# Editing an antibody Fv against Arabidopsis SD3-1

The target is the G-type lectin S-receptor-like serine/threonine-protein kinase SD3-1 (SD31) of Arabidopsis thaliana.

Target sequence: EIQLGSKLVVGENTLWVSNNGDFALGFFNPPGLLNRFSIGIWFNSNSIPYDQRKVVWVAGAGVVVSDNSSYFELTRNGELVLFDSLLGVPVWNSKTNRFSVSSALLRDDGNLVLLKDREEIVWQSFG

Starting heavy chain (HC) and light chain (LC), each numbered sequentially: VH: QVQLQESGPGLVKPSQTLSLTCSFSGGSISSGGYYVGWIRQPSGKGLEWLAHIYYSGSTSYNPSLKSRLTISKDTSKNQVSLKITSVTAADTAVYFCARDLYDFWSGYSSMDVWGQGTLVTVSS VL: DIQMTQSTSSLSASVGDRVTITCRASQDISNYLSWYQQKPGKAVKLLIYDASNLETGVPSRFSGSGSGTDYTLTISSLQQEDFATYFCQQYDNLPLTFGQGTKLEIK

Backbone model:
Amino acid sequence: EIQLGSKLVVGENTLWVSNNGDFALGFFNPPGLLNRFSIGIWFNSNSIPYDQRKVVWVAGAGVVVSDNSSYFELTRNGELVLFDSLLGVPVWNSKTNRFSVSSALLRDDGNLVLLKDREEIVWQSFG
Amino acid sequence: QVQLQESGPGLVKPSQTLSLTCSFSGGSISSGGYYVGWIRQPSGKGLEWLAHIYYSGSTSYNPSLKSRLTISKDTSKNQVSLKITSVTAADTAVYFCARDLYDFWSGYSSMDVWGQGTLVTVSS
Amino acid sequence: DIQMTQSTSSLSASVGDRVTITCRASQDISNYLSWYQQKPGKAVKLLIYDASNLETGVPSRFSGSGSGTDYTLTISSLQQEDFATYFCQQYDNLPLTFGQGTKLEIK
Repeated sequence: EIQLGSKLVVGENTLWVSNNGDFALGFFNPPGLLNRFSIGIWFNSNSIPYDQRKVVWVAGAGVVVSDNSSYFELTRNGELVLFDSLLGVPVWNSKTNRFSVSSALLRDDGNLVLLKDREEIVWQSFG
Repeated sequence: QVQLQESGPGLVKPSQTLSLTCSFSGGSISSGGYYVGWIRQPSGKGLEWLAHIYYSGSTSYNPSLKSRLTISKDTSKNQVSLKITSVTAADTAVYFCARDLYDFWSGYSSMDVWGQGTLVTVSS
Repeated sequence: DIQMTQSTSSLSASVGDRVTITCRASQDISNYLSWYQQKPGKAVKLLIYDASNLETGVPSRFSGSGSGTDYTLTISSLQQEDFATYFCQQYDNLPLTFGQGTKLEIK
């Protein structure tokens, strides 16, 4: 389970992973872009090279951030926020600051969900 | 209830550095989803946005003044500070801090909480 | 930079009047616009966000409308306490910019 305040930062090579390990969420370079990064979910297999992974969901339909200090955060207000540190603005968020989110979960089916009371889905990536 | 209060020197001589502080009560600057920004208003003039800082520490500056501005935060004191170097009479204004809820995708409020402002006069 | 223009700098009206204040952006800002009220000696007050949404605690006589580059703030029945300066502000892009303000004077 992903706790409020959890953060992924471009350049730190960290991932949010489903409980069974089958799916990962992290930063990637979209094809043909240098020093631009998106947040995506992909099938997480040791047999698939990183550059050949198939991204099944991308935050904000492919918005990008521009440097190594940019980040993706589950804020203490319960929002997922993709922040571009060079521009100094969020480029995407889940719009869930009023949904009473207690945590997030990357499910074993690859669906990223935001939970109220650790059980009720109030937002999902496949929605 | 979140409340903001500016404090500053009142009078500053030309070429000196102006230092301003925004103090929070009824809430924390470490709470996510908010910027704290500085806005100024010269007498009888409009509002000019100067800078903001996100709760993570990320900053942005008005390009017209960015070489002279530094915004920072002190979470242990629940304060945000602005410094303006090499001041001139053109920097005489009322200075406001404001909390800014910034949401690209929905209709949340822009600057929903403001301080009352502090007058800074730059005079020799 | 996105320039915000309030063409009227001062407006006089009587209690009970319907008042409209206009604001024009130098480019389409997709309803990313707020209206603020400023009174001497008081904190600036948010009235309207996203062009048309009334902030909590603001009287229902205030409303916002518009789209693209042209936006309006309407006060449907002016009250004595509505004497103030009104500013629009865009938040579509940095730097954040404000209109010059419209001072509403009550006869």

All structures and outcomes here are computed rather than measured, so real binding may differ.

1. The first design combines HC G32R+F104W+S106R with LC L94Y. The starting Fv has no reliable position on the target, so the old residues have no assignable contacts. The edited Fv ranks just as poorly. Its larger aromatic and positively charged side chains leave the placement unresolved, and the start remains the working design.

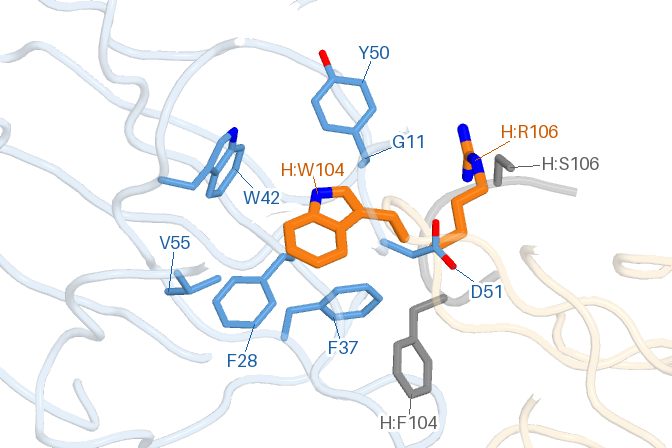
HC F104W+S106R, with the old binder laid onto the new pose, shows old side chains in gray, new ones in orange, and target residues including F28, W42 and Y50 in blue. In every panel, a dashed line is a polar contact in that particular model; the text goes by what most predictions agree on, which may be fewer bonds.

2. HC S60N+F104W puts an amide in CDR-H2 and a larger ring in CDR-H3, again replacing residues with no known partners. The ranking stays equally low. No dependable interface emerges, and neither edit is kept.

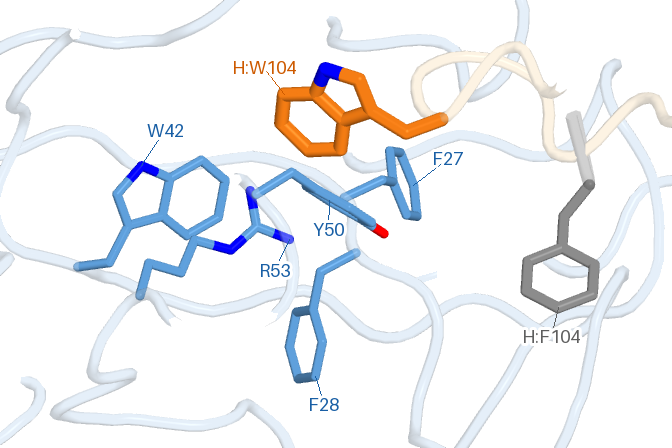
HC F104W is overlaid near target F28, W42 and Y50.

3. HC F104W+S106R+S110A changes only CDR-H3, whose original contacts are undefined. This design ranks level with the start. Its placement is too uncertain to interpret, and the edits are dropped.

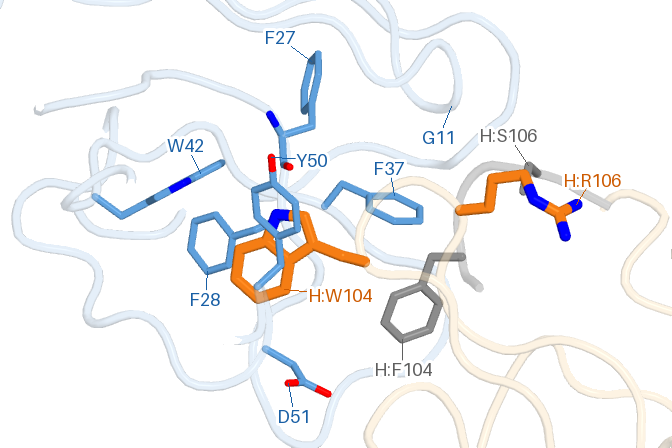
An overlay shows HC F104W+S106R with target F37, W42 and Y50.

4. HC S60Y+F104W+W105F adds a ring to CDR-H2 and swaps neighboring aromatics in CDR-H3, all at positions without established contacts. It ranks no higher or lower than the start. The Fv still has no settled position, so the working design is unchanged.

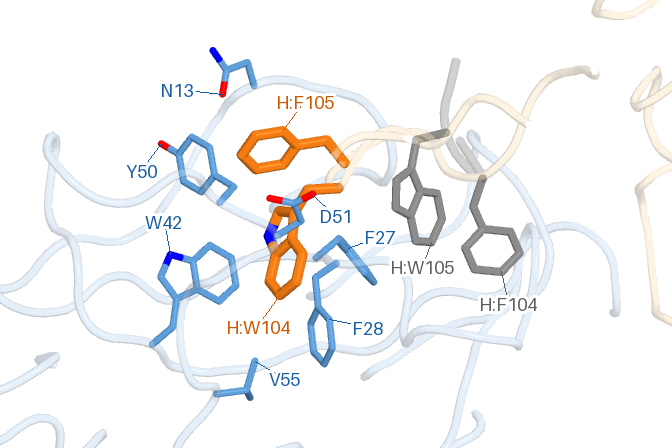
HC F104W+W105F is overlaid beside target N13, W42 and Y50.

5. HC S60N+S109D comes with LC D92N+L94Y in CDR-L3, where the old partners are likewise unknown. The design ranks higher and becomes the working design. LC Y94 lies against the target loop G32, L33 and L34, and LC N92 forms a backbone hydrogen bond with target R36. HC N60 grazes target G32, while HC D109 has no lasting contact. The broad tyrosine ring may help seat the Fv on this loop, but L94Y did not rescue design 1, nor S60N design 2, so the credit belongs to the combination.

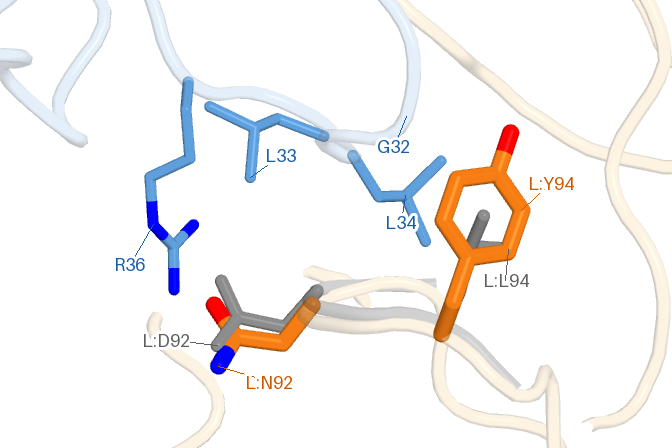
An overlay shows LC D92N+L94Y with target G32, L33, L34 and R36.

6. HC D100V+F104W+S106R is paired with the reversion LC N92D. Beforehand, HC F104 rests on target W42, Y50 and D51, HC S106 brushes target G11, N35 and F37, and LC N92 bonds to target R36. HC D100 has no steady partner. Predicted affinity falls, and the edits are discarded. The Fv can no longer be placed reliably, so contacts cannot show which edit is responsible.

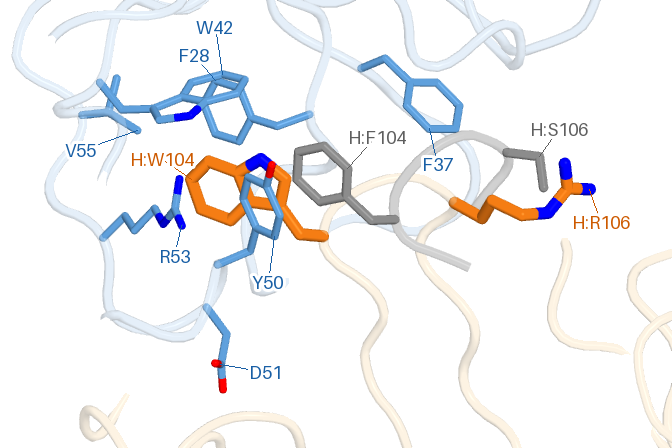
HC F104W+S106R appears with target F28, F37, W42 and Y50.

7. HC G32R+D109Y puts bulky side chains at CDR-H1 and CDR-H3 positions that do not consistently touch the target. The design is predicted to bind more weakly and is set aside. Its placement becomes uncertain. Losing a flexible glycine or adding bulk could disturb the loops, though the edits are not tested separately.

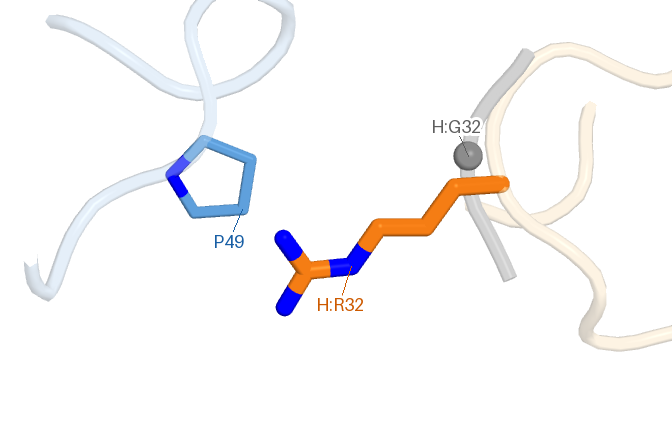
HC G32R is shown near target P49.

8. HC G32R now accompanies LC D28S in CDR-L1, and neither old residue holds a target contact. This design ranks lower, leaving design 5 in place. The defined pose again disappears. Because design 7 shares G32R, the arginine is a reasonable suspect.

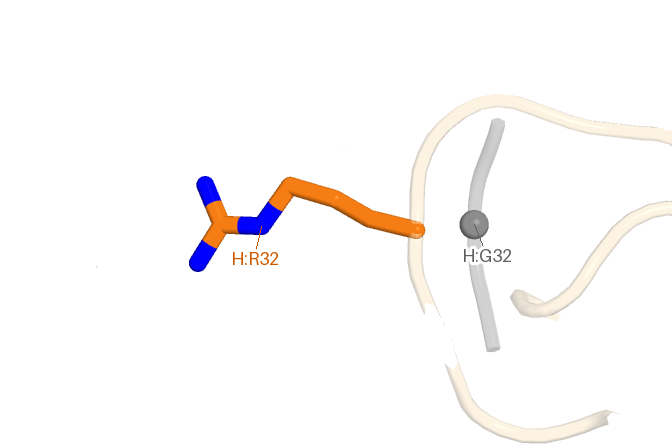
HC G32R is shown with no target residue close enough to draw.

9. In HC G32S+F104W+D109T, only the old F104 has regular partners, target W42, Y50 and D51. The set is predicted to destabilize the complex and is not kept. No trustworthy contacts remain. Every replacement of HC G32 on this working design has accompanied a decline, hinting that the loop needs glycine's backbone freedom, although other edits were always present.

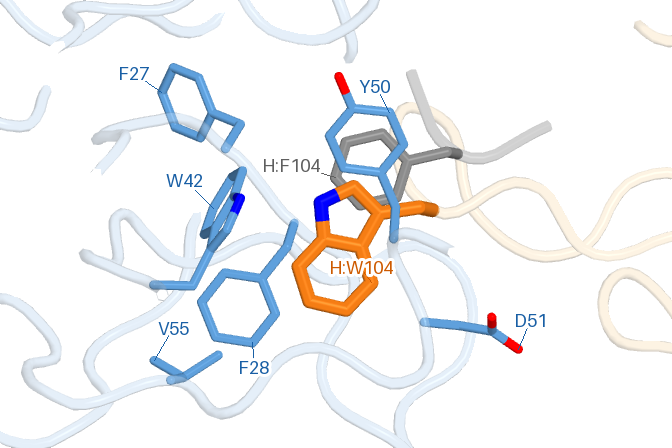
HC F104W sits among target F28, W42, Y50 and V55.

10. Next comes HC S58I+F104W+S106R. HC S58 has no stable contact, HC F104 lies on target W42, Y50 and D51, and HC S106 only skims target G11, N35 and F37. Predicted affinity rises sharply, making this the working design. HC W104 keeps the phenylalanine's partners, adds target F28 and V55, and forms a backbone-to-backbone hydrogen bond with target N29. HC R106 makes a salt bridge with target D67, and HC I58 presses on target P31.

The pose also shifts. HC Y54 moves its packing from target D51 to P31, HC G33 bonds to target D51, and HC Y35 bonds to the backbone of target G32. Backbone bonds from HC W105 to target G11 and from HC Y108 to target N35 are lost. Broader nonpolar packing and a matched charge plausibly explain the gain. Yet F104W+S106R also appeared in designs 1, 3 and 6 without improvement, so its value seems to depend on the accompanying residues, perhaps including HC I58.

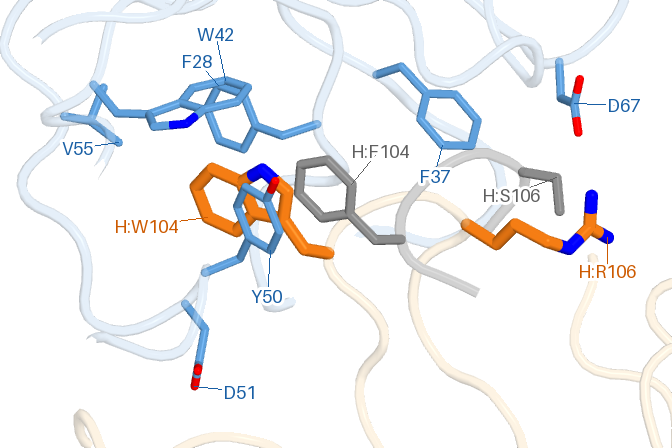
HC F104W+S106R is drawn with target F28, W42, Y50, V55 and D67.

11. HC Y102L+W104A replaces two CDR-H3 aromatics. HC Y102 bonds to the backbone of target N29 and lies against target N29, P31 and D51, while HC W104 covers the patch around target W42. The design ranks far lower and is rejected. With both aromatics gone, the Fv loses its defined position. Leucine has no hydroxyl and alanine cannot fill an indole's space, so the pair probably serves as an anchor, though their separate shares are unknown.

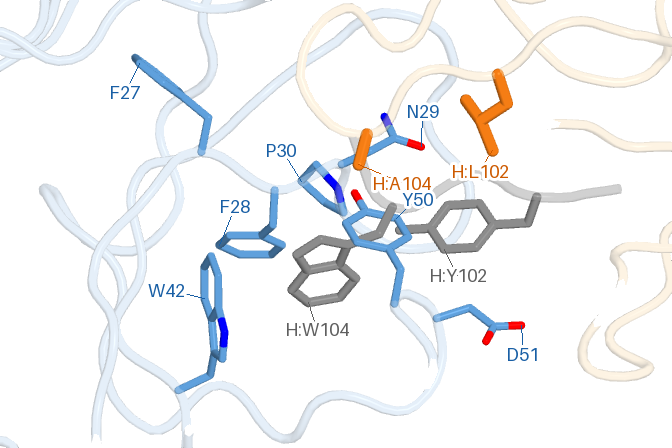
HC Y102L+W104A is shown with target F28, N29, W42 and D51.

12. HC W105F+S110A shrinks a ring that touches target N13, L15 and Y50 and trims a serine with no steady partner. Predicted affinity is about unchanged, so design 10 stays. HC F105 retains those contacts and adds target W42, while HC A110 remains unengaged. HC Y54 and Y55 gain packing around target D51, but HC Y102 loses some of its packing and HC G33 its hydrogen bond. The gains and losses may cancel.

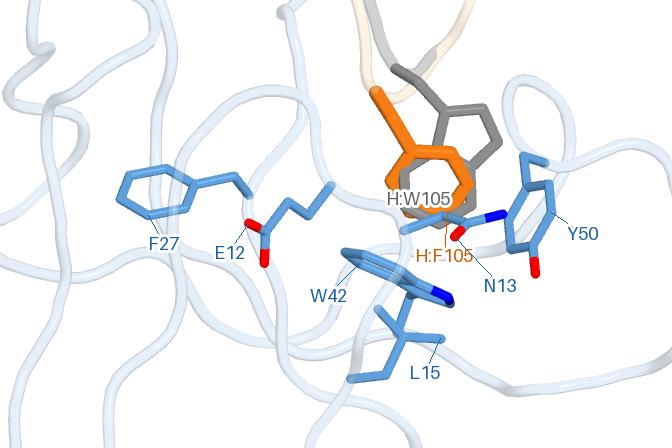
HC W105F appears beside target N13, L15, W42 and Y50.

13. HC W105F is now made alone, replacing the same tryptophan on target N13, L15 and Y50. The design ranks about the same and is not adopted. The phenylalanine meets target L15, W42 and Y50. Among other small shifts, HC Y55 gains target D51 and Q52, while LC Y32 lets go of target D67. Either aromatic apparently serves at HC 105.

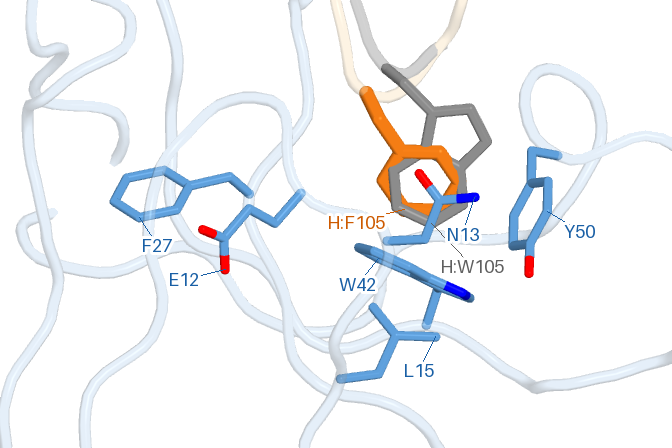
HC W105F is drawn with target L15, F27, W42 and Y50.

14. HC S31T+D100I+W105F joins that ring edit, beside target N13, L15 and Y50, to changes at two residues without persistent target contacts. It is predicted to bind much more tightly and becomes the working design. HC F105 lies against target N13, W42 and Y50, HC T31 just reaches target Q52, and HC N60 settles onto target G32. HC I100 has no steady partner, and these modest changes do not explain so large a gain. Since W105F alone was neutral, S31T or D100I probably matters, perhaps by shaping a loop. The similar D100V was part of the weaker-ranked design 6, so removing this charge is no guarantee.

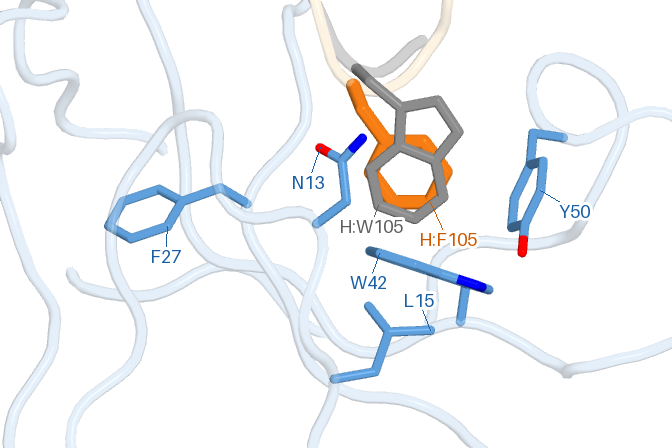
HC W105F is shown among target N13, F27, W42 and Y50.

15. HC G27F+S30T enlarges two CDR-H1 residues that make no regular contact with the target. Predicted affinity falls, and design 14 is retained. HC F27 finds no partner and HC T30 only brushes target Q52. Elsewhere, LC L96 gains target L34 while HC Y102 loses target D51. These contacts give no clear reason for the decline.

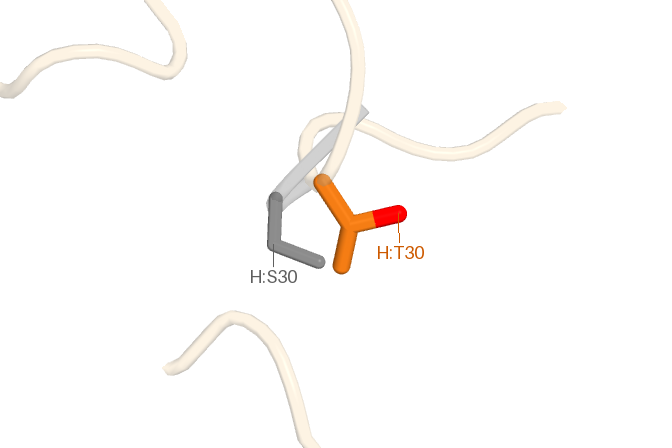
HC S30T appears with no target residue within drawing range.

16. HC Y35F+W104F alters a tyrosine that touches target G32 and bonds to its backbone, along with the tryptophan on target F28, W42, Y50, D51 and V55. The pair is predicted to destabilize the complex and is dropped. HC F35 rests on target P31 and G32 without the hydrogen bond, HC F104 keeps all the tryptophan's partners, and LC Y94 loses target L33. The missing hydroxyl is a likely cost, but a smaller ring at HC 104 may also fill the same site less well.

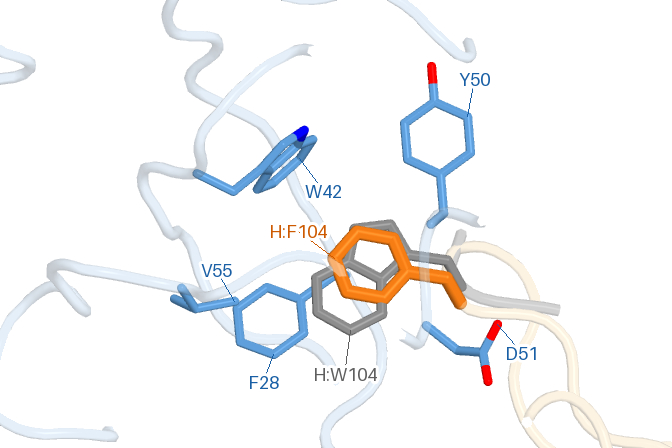
HC W104F sits beside target F28, W42, Y50, D51 and V55.

17. HC D109T and LC D28S replace aspartates that have no lasting target contact. The design ranks slightly higher, and both edits are kept. Neither new residue engages the target steadily, though LC Y32 gains a hydrogen bond to target N35 and LC Y94 loses target L33. Less negative charge might suit a site containing target D51 and D67. Any such effect appears small, as these edits also occurred in the lower-ranked designs 8 and 9.

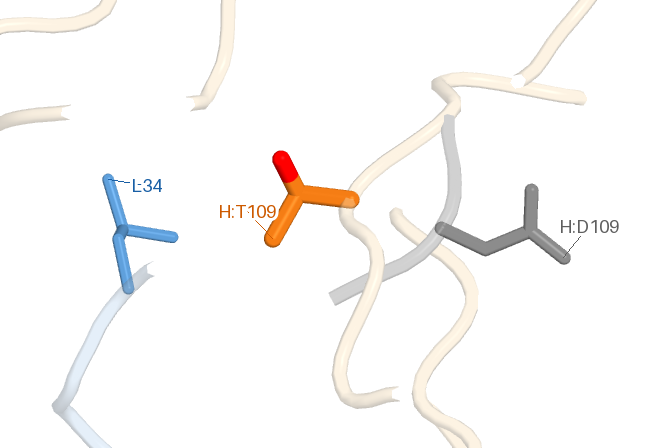
HC D109T is shown near target L34.

Design 17 is the best overall, ranking far higher than the start with a confidently predicted interface. It carries HC S31T+S58I+S60N+D100I+F104W+W105F+S106R+S109T and LC D28S+D92N+L94Y.

Final sequence: VH: QVQLQESGPGLVKPSQTLSLTCSFSGGSISTGGYYVGWIRQPSGKGLEWLAHIYYSGITNYNPSLKSRLTISKDTSKNQVSLKITSVTAADTAVYFCARILYDWFRGYTSMDVWGQGTLVTVSS VL: DIQMTQSTSSLSASVGDRVTITCRASQSISNYLSWYQQKPGKAVKLLIYDASNLETGVPSRFSGSGSGTDYTLTISSLQQEDFATYFCQQYNNYPLTFGQGTKLEIK

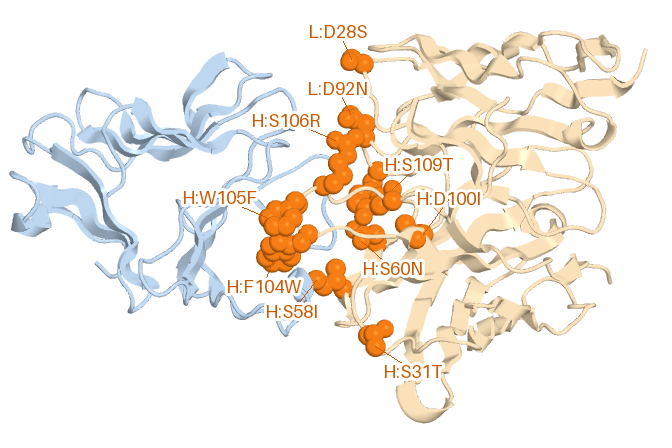
The whole final complex shows the target in pale blue and the binder in pale orange, with side chains that differ from the start as orange spheres.

Against this target, the predictions favor an aromatic CDR-H3. Tryptophan at HC 104 covers target F28, W42, Y50, D51 and V55, tyrosine at HC 102 bonds to the backbone of target N29, and either phenylalanine or tryptophan fits at HC 105. Beside them, arginine at HC 106 pairs with target D67.

Along the target loop from P31 to N35, the predictions favor close packing mixed with hydrogen bonds. HC I58 and Y54 cover target P31, while HC Y35, HC N60 and LC Y94 offer polar groups to the backbone of target G32. LC Y32 and N92 bond to target N35, and HC G33, Y54 and Y55 hold target D51 on the nearby helix.

Away from the main contacts, the favored design has threonine at HC 31, isoleucine at HC 100 and small neutral residues at HC 109 and LC 28, although each is supported only in combination. The predictions argue against stripping the aromatics from HC 102 and 104, pairing a smaller HC 104 ring with loss of the HC Y35 hydroxyl, and, more tentatively, replacing the glycines at HC 27 and 32.